The target is UPF0235 protein KC479_03170, from bacteria.

Target sequence: MRLKVRLIPRASRDAIAGFDASGNLRIRVTAPPVNGAANAAMLKLVARRLRLAPTSVVLVQGAASRTKVLDVPLDEEAVRSRLRH

Starting nanobody, numbered sequentially along the chain: QVQLQESGGGLVQAGGSLRLSCAKSGRDLGINNIGWFRQAPGKEREFVAAINLGRGLTNYADSVKGRFTILRDKGMNTAYLQMNSLEPEDTAVYYCAASNVLFSSPSDALFWGQGTQVTVSS

Modelled complex:
């Protein structure tokens, strides 16, 4: 599925903070927004939280934007179910 | 540091085929996407095709759909661009690029190769 996210870099801790009203998954990373560092931290965090292989979450849009689109090899129900735990 | 090595360029007659290779080496901080770009004399560098090395997701420019195919190997360190039905308009320097995003523009690139010349004669 295509997962809309909002990335918050330079946060106090790494966390997935749930969906907002627009359907964006809010993601906090400690990494700075410097040439892919925050993006790499985000991809690693999402893969770990969803119990997916590290290379299976693909950033497909918004490399330089805080609003991004990920391609995730799960359906939406599976994503939401795994995020509850 | 990621390093990219292109190979496979050359001269070919119109209607012919070439296969470009891009080998990625060095340390990898989630750099799992390879793209091909090209630049003809007097033109801007333009997107050709991209692949995600992990899952094989692809993206193609409209001008090459049906003629070019981007492929990856199982080692997750090499991408290939199979170019069929080549036309003189495909003549350009072809650049390999690497990124942490599946490419759609040159600004997505974090690393570039040196380029390889492809020349299609009529």

All structures and binding changes described here are computational predictions, not experimental observations.

The first mutant, Arg55→Leu/Leu102→Met, was likely a far poorer binder than the starting design, our initial reference. In CDR2, Arg55 had formed a salt bridge with the target's Asp71, hydrogen-bonded to the backbone of Ser56 and Asp71, and rested against Pro73. In CDR3, Leu102 had made a backbone-to-backbone hydrogen bond with the target's Leu59. The mutant could not be placed reliably. Methionine keeps its backbone bonding groups, so the loss of arginine's polar head seemed the likelier cause.

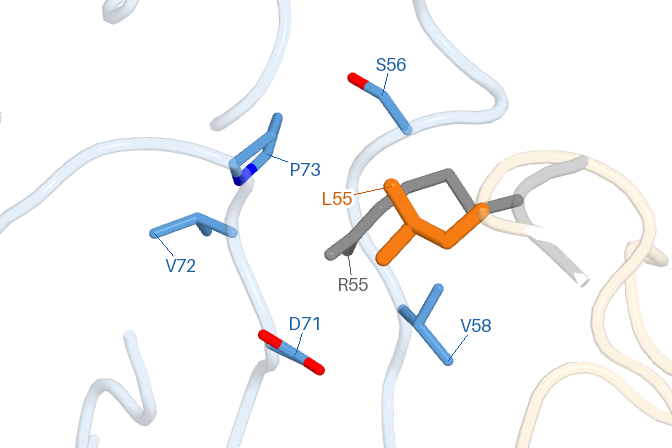
Arg55→Leu near the target's Ser56, Asp71 and Pro73, with the old side chain gray, the new one orange and target residues blue. Dashes in these pictures mark polar contacts in a single prediction; the text counts only contacts that most of the models share.

For Val101→Ile, predicted affinity stayed about level with the reference. This CDR3 valine lay against the target's Leu59, Val60 and Ala63, a largely hydrophobic patch running from a strand into a loop. Isoleucine kept those contacts and reached Gln61 too, but that was not enough for the edit to be kept.

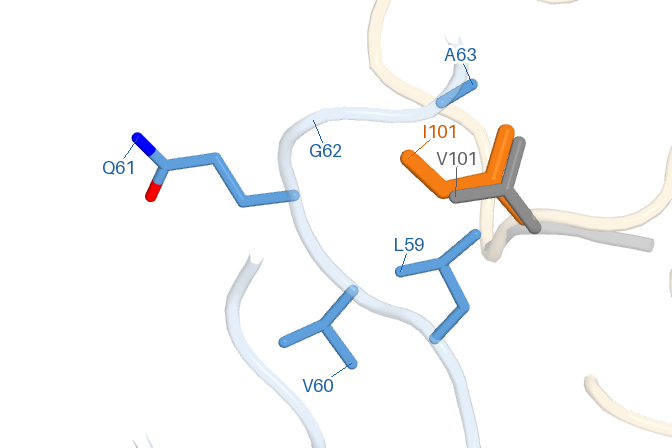
Val101→Ile beside the target's Leu59, Val60, Gln61 and Ala63.

The Arg55→Gly/Asn100→Ser mutant was expected to bind much less tightly than the reference, and its position on the target was uncertain. Glycine left no side chain to pair with the target's Asp71, while serine shortened a CDR3 residue that had hydrogen-bonded to the backbone of the target's Gly36. Either loss could have mattered.

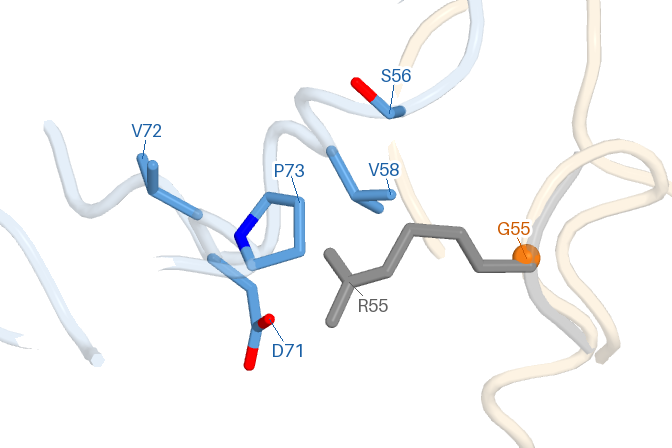
Arg55→Gly, laid onto the reference pose, near the target's Ser56, Asp71 and Pro73.

With Asn52→Asp/Leu57→Phe, modelled affinity was severely compromised. Both original CDR2 residues had touched the target's strand residue Val58, and Leu57 also met Asp71. No dependable complex emerged. A new negative charge near this partly greasy, partly acidic surface may have been unwelcome, or the phenyl ring may have been too bulky.

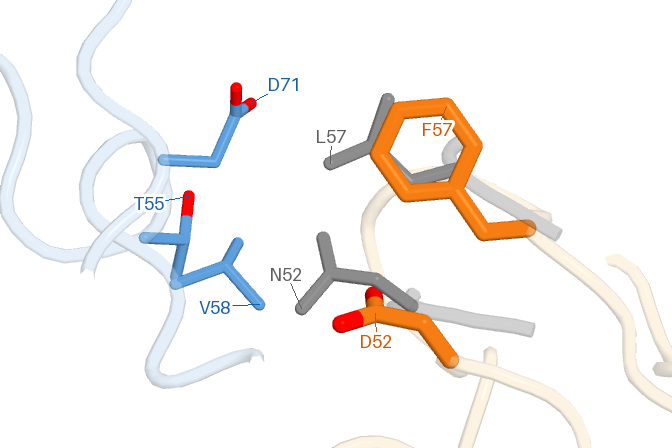
Asn52→Asp/Leu57→Phe with the target's Thr55, Val58 and Asp71.

Val101→Trp/Leu110→Tyr likely made a poorer binder than the reference. Tryptophan kept the target's Leu59 and Ala63 but traded Val60 for Gly36 and Asn39. Further along CDR3, tyrosine settled against the target's Asn35 and Gly36, where leucine had only grazed Asn35. The new contacts brought no benefit, perhaps because the large indole fitted the strand less well than valine.

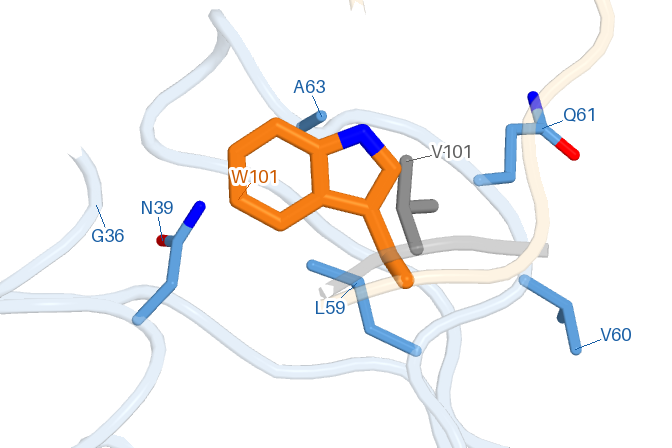
Val101→Trp among the target's Gly36, Asn39, Leu59, Val60 and Ala63.

For Asn100→His, computed affinity held roughly steady. The binder's hydrogen bond to the target's Gly36 backbone gave way to simple contact with the same residue. That bond was apparently replaceable, but histidine offered no advantage and was not carried forward.

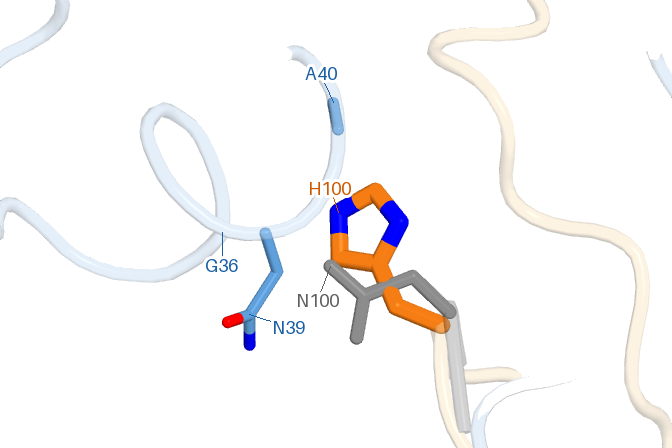
Asn100→His near the target's Gly36, Asn39 and Ala40.

The Asn32→Ser/Asp108→Phe mutant was predicted to bind less tightly than the reference, with no well-defined complex. Asn32 in CDR1 had only brushed the target's Thr55, and Asp108 in CDR3 had been just as marginal at Ala63. Such faint contacts did not explain the decline.

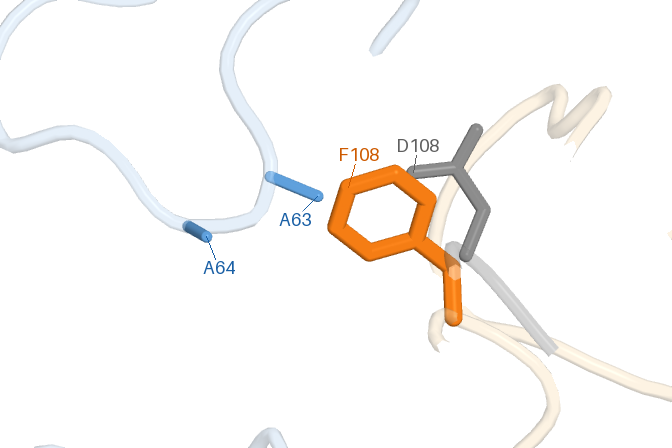
Asp108→Phe beside the target's Ala63 and Ala64.

Predicted affinity for Gly54→Tyr/Val101→Lys was badly impaired, and the binding arrangement was unresolved. Tyrosine put a large ring into CDR2 where glycine had skimmed the target's Thr55. Lysine brought a charge to the position facing the target's Leu59, Val60 and Ala63. Crowding and the cost of burying a charge were both plausible causes.

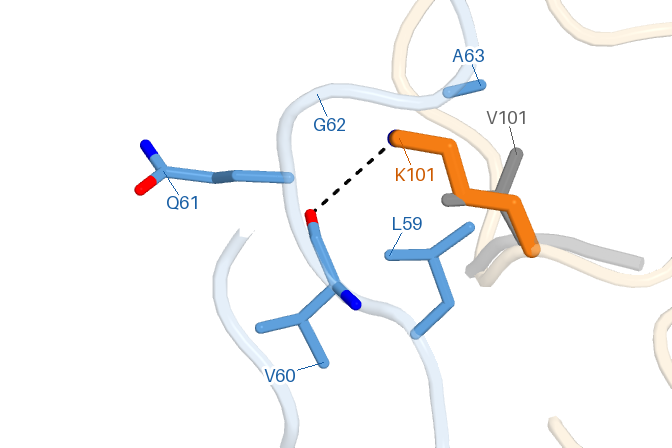
Val101→Lys with the target's Leu59, Val60 and Ala63.

Asn52→His likely produced a better binder and became the new reference. Like asparagine, histidine sat against the target's Val58, and the binder's Arg55 now touched that valine as well. The flat imidazole ring may have covered the hydrophobic side chain more effectively, or helped arrange CDR2 around it.

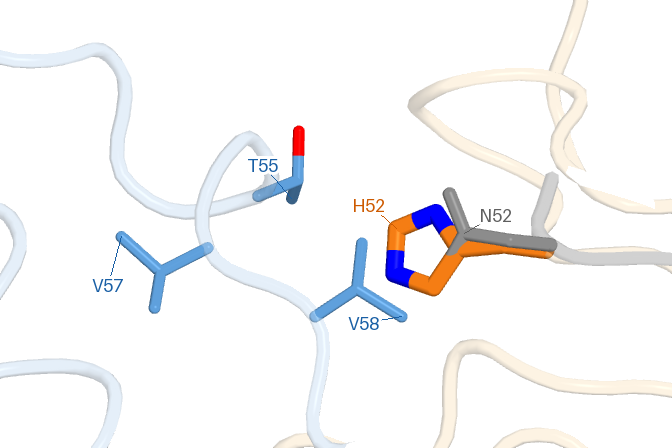
Asn52→His beside the target's Thr55, Val57 and Val58.

For Val101→Ile/Leu110→Glu, predicted affinity was about the same as that of the His52 reference. Isoleucine again added the target's Gln61 to the valine's contacts. Glutamate only grazed the target's Asn35 and Gly36, replacing a leucine that had no consistent partner in this design. Neither edit was retained.

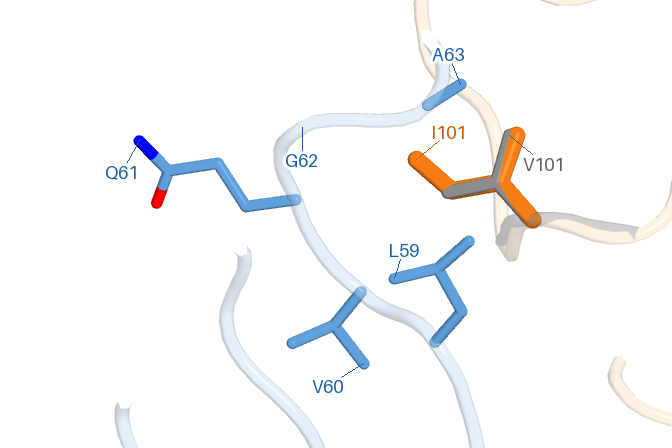
Val101→Ile against the target's stretch from Leu59 to Ala63.

The Arg55→Val/Val101→Trp mutant was expected to bind far more weakly than the reference and could not be positioned with confidence. Valine could supply neither the salt bridge to the target's Asp71 nor arginine's hydrogen bonds. Tryptophan at binder position 101 had already appeared in a weaker mutant, so both edits were suspect.

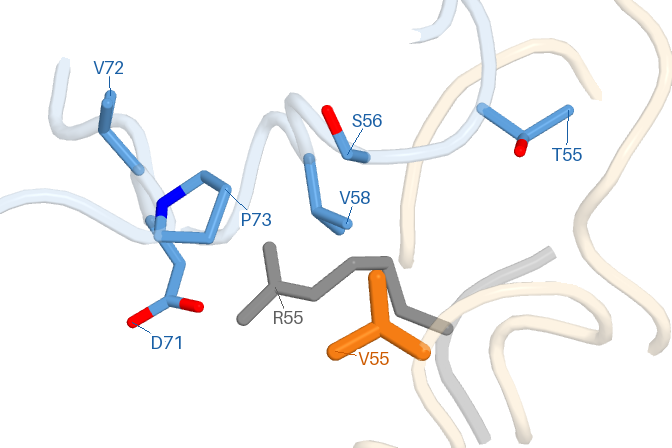
Arg55→Val near the target's Ser56, Val58, Asp71 and Pro73.

With Leu57→Arg, computed affinity was heavily compromised. Leucine had rested on the target's Val58 and Asp71. Arginine gained a salt bridge with Asp71 and touched Val60, but it lost Val58 and came close to the target's own Arg2. Repulsion and the lost hydrophobic contact probably outweighed the new ion pair, a reminder that a charge has to suit all its neighbors.

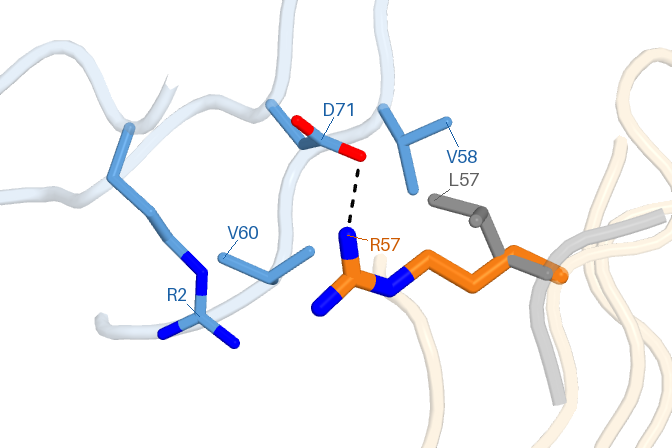
Leu57→Arg among the target's Arg2, Val58, Val60 and Asp71.

Asn100→Thr/Val101→Ile likely gave a better binder, and both edits joined His52 in the reference. Threonine exchanged the hydrogen bond to the target's Gly36 backbone for one to the helix residue Asn39, and nestled against both. Isoleucine extended to the target's Gln61 as before. Its earlier neutral results hinted at a role for threonine, but threonine was never tried alone, so the gain belonged to the pair.

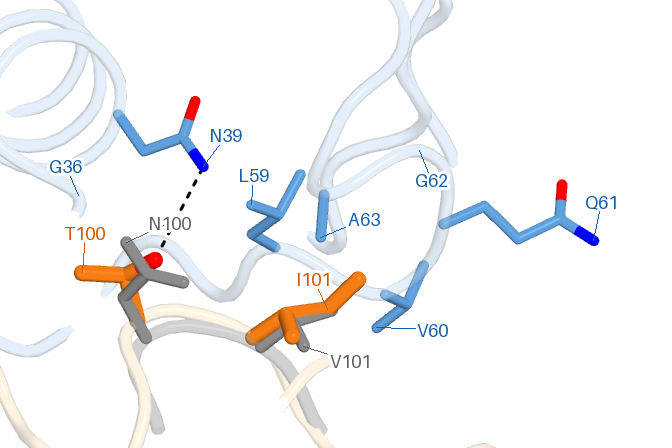
Asn100→Thr/Val101→Ile with the target's Gly36, Asn39 and Leu59 to Ala63.

For Arg55→Met/Leu110→Lys, modelled affinity fell sharply, and no trustworthy complex was obtained. Methionine has much of arginine's reach but lacks the charge and hydrogen-bond donors that had engaged the target's Asp71 and Ser56. Lysine, meanwhile, replaced a leucine that by now lay against the target's Asn35 and Gly36.

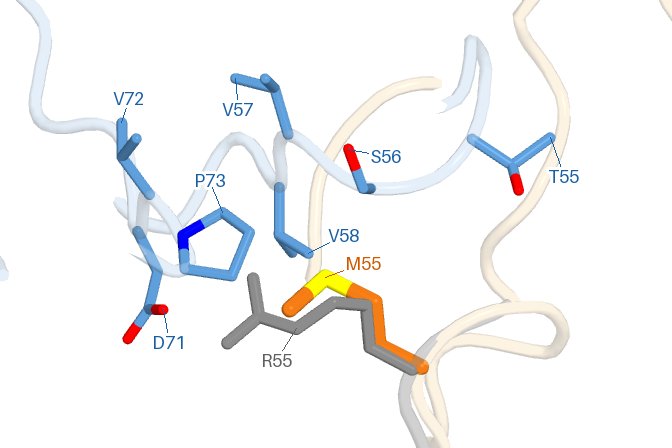
Arg55→Met, laid onto the reference pose, near the target's Ser56, Val58, Asp71 and Pro73.

The Asn33→Phe/Leu110→Gln mutant was predicted to bind much less tightly than the reference, with its placement left in doubt. Asn33 in CDR1 had been at the fringe of the target's Val58, where a phenyl ring may not have had room. Glutamine made the residue facing the target's Asn35 and Gly36 more polar. The two effects could not be separated.

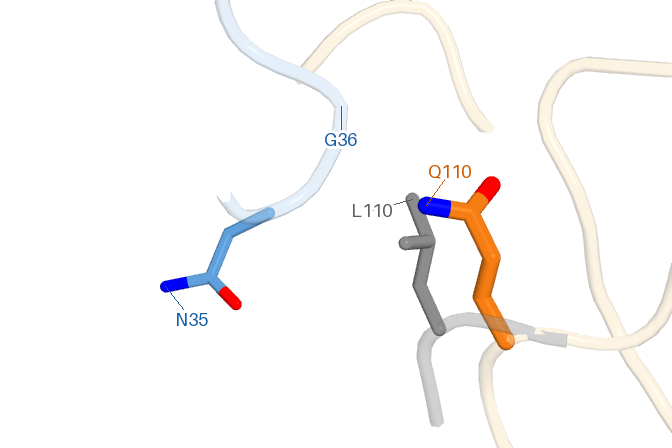
Leu110→Gln beside the target's Asn35 and Gly36.

Predicted affinity for Leu29→Glu/Gly54→Asn was improved, and this mutant became the reference. In CDR1, leucine had scarcely reached the target's Ala40, whereas glutamate formed a salt bridge with the helix residue Lys44. In CDR2, asparagine turned a glancing touch on the target's Thr55 into close contact and a hydrogen bond. Together these polar pairings apparently outweighed two losses: the contact of framework residue Met76 with Thr55, and the hydrogen bond from the binder's Thr100 to Asn39.

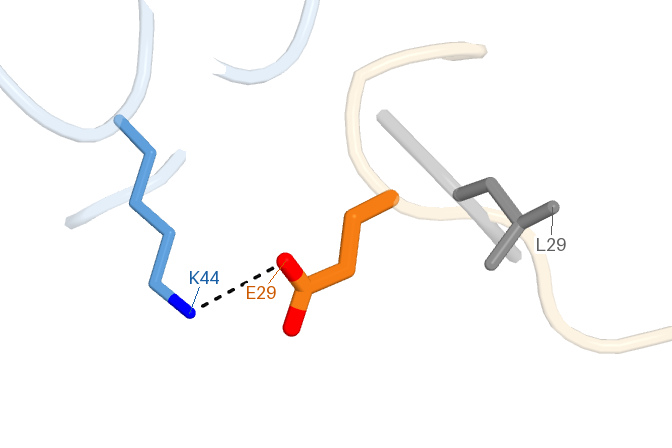
Leu29→Glu with the target's Lys44.

Ile101→Leu/Leu110→Ser was likely a far poorer binder than the reference. Leucine at 101 touched the same target residues as isoleucine, but serine at 110 let go of Asn35, and the binder's Thr100 lost contact with Gly36 and Asn39. CDR3 seemed to have loosened on that side, whether through the altered branching at 101 or the smaller side chain at 110.

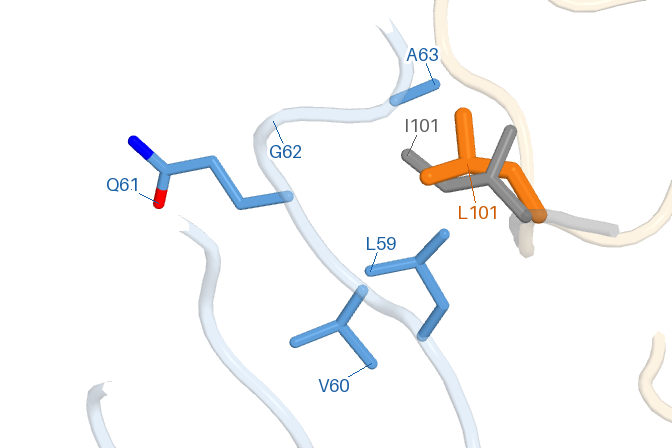
Ile101→Leu beside the target's Leu59, Val60, Gln61 and Ala63.

For Asn32→Pro/Arg55→Phe, computed affinity dropped steeply, and the complex was poorly defined. Asn32 had come to rest against the target's Thr55, and proline may have distorted CDR1 there. Phenylalanine could in principle cover the target's Val58 or Pro73, but like every other replacement for Arg55 it offered Asp71 no charged partner.

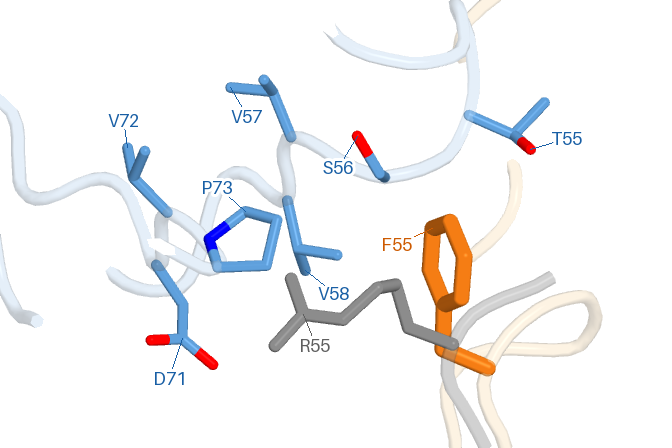
Arg55→Phe near the target's Ser56, Val58, Asp71 and Pro73.

The Thr100→Asp/Ile101→Met mutant was expected to bind far less tightly than the reference. Aspartate hydrogen-bonded to the target's Asn39 but gave up threonine's snug fit against Gly36 and Asn39, and the binder's Leu110 lost Asn35. Methionine preserved isoleucine's partners. Taking a charge out of water, or swapping two β-branched residues for more flexible ones, may have cost more than the hydrogen bond returned.

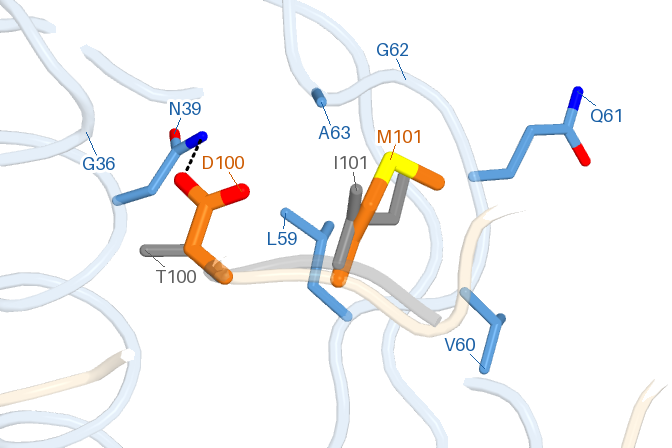
Thr100→Asp/Ile101→Met with the target's Gly36, Asn39 and Leu59 to Ala63.

The best design overall carried Leu29→Glu/Asn52→His/Gly54→Asn/Asn100→Thr/Val101→Ile. It was predicted to bind far better than the starting nanobody, with a confidently modelled interface.

Final sequence: QVQLQESGGGLVQAGGSLRLSCAKSGRDEGINNIGWFRQAPGKEREFVAAIHLNRGLTNYADSVKGRFTILRDKGMNTAYLQMNSLEPEDTAVYYCAASTILFSSPSDALFWGQGTQVTVSS

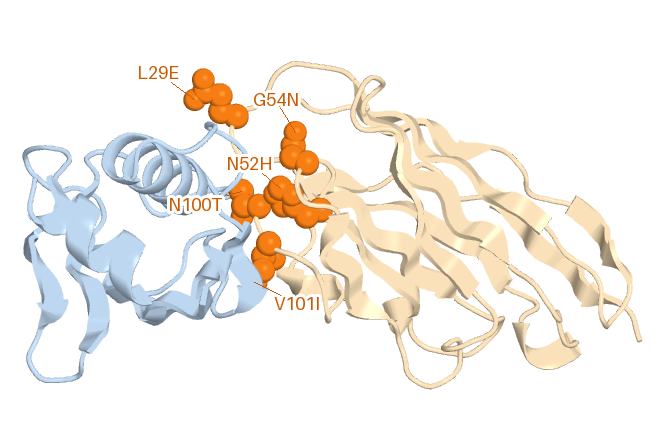
The final complex, with the target pale blue, the binder pale orange and side chains that differ from the start shown as orange spheres.

For this target, the predictions favored a binder that gripped the strand from Val58 to Gln61 with CDR2 and CDR3 and added polar partners around it. In CDR2, that meant arginine at 55 for the target's Asp71 and Ser56 backbone, with histidine at 52 and leucine at 57 over Val58. Every mutant lacking Arg55 fared much worse in the models, although each carried a second edit.

In CDR3, the predictions favored valine or isoleucine at 101 against the target's Leu59, Val60 and Ala63, next to the backbone hydrogen bond from binder residue 102 to Leu59. Threonine at 100, introduced with Ile101, suited the target's Gly36 and Asn39, and leucine at 110 was worth keeping once it met Asn35. At the edges, glutamate at 29 for the target's Lys44 and asparagine at 54 for Thr55 were favored as a pair.

The clearest thing to avoid was arginine at binder position 57, close to the target's Arg2. On the less direct evidence of paired edits, the predictions also discouraged uncharged replacements at 55, aspartate at 52 or 100, and bulky, charged or more flexible side chains at 101.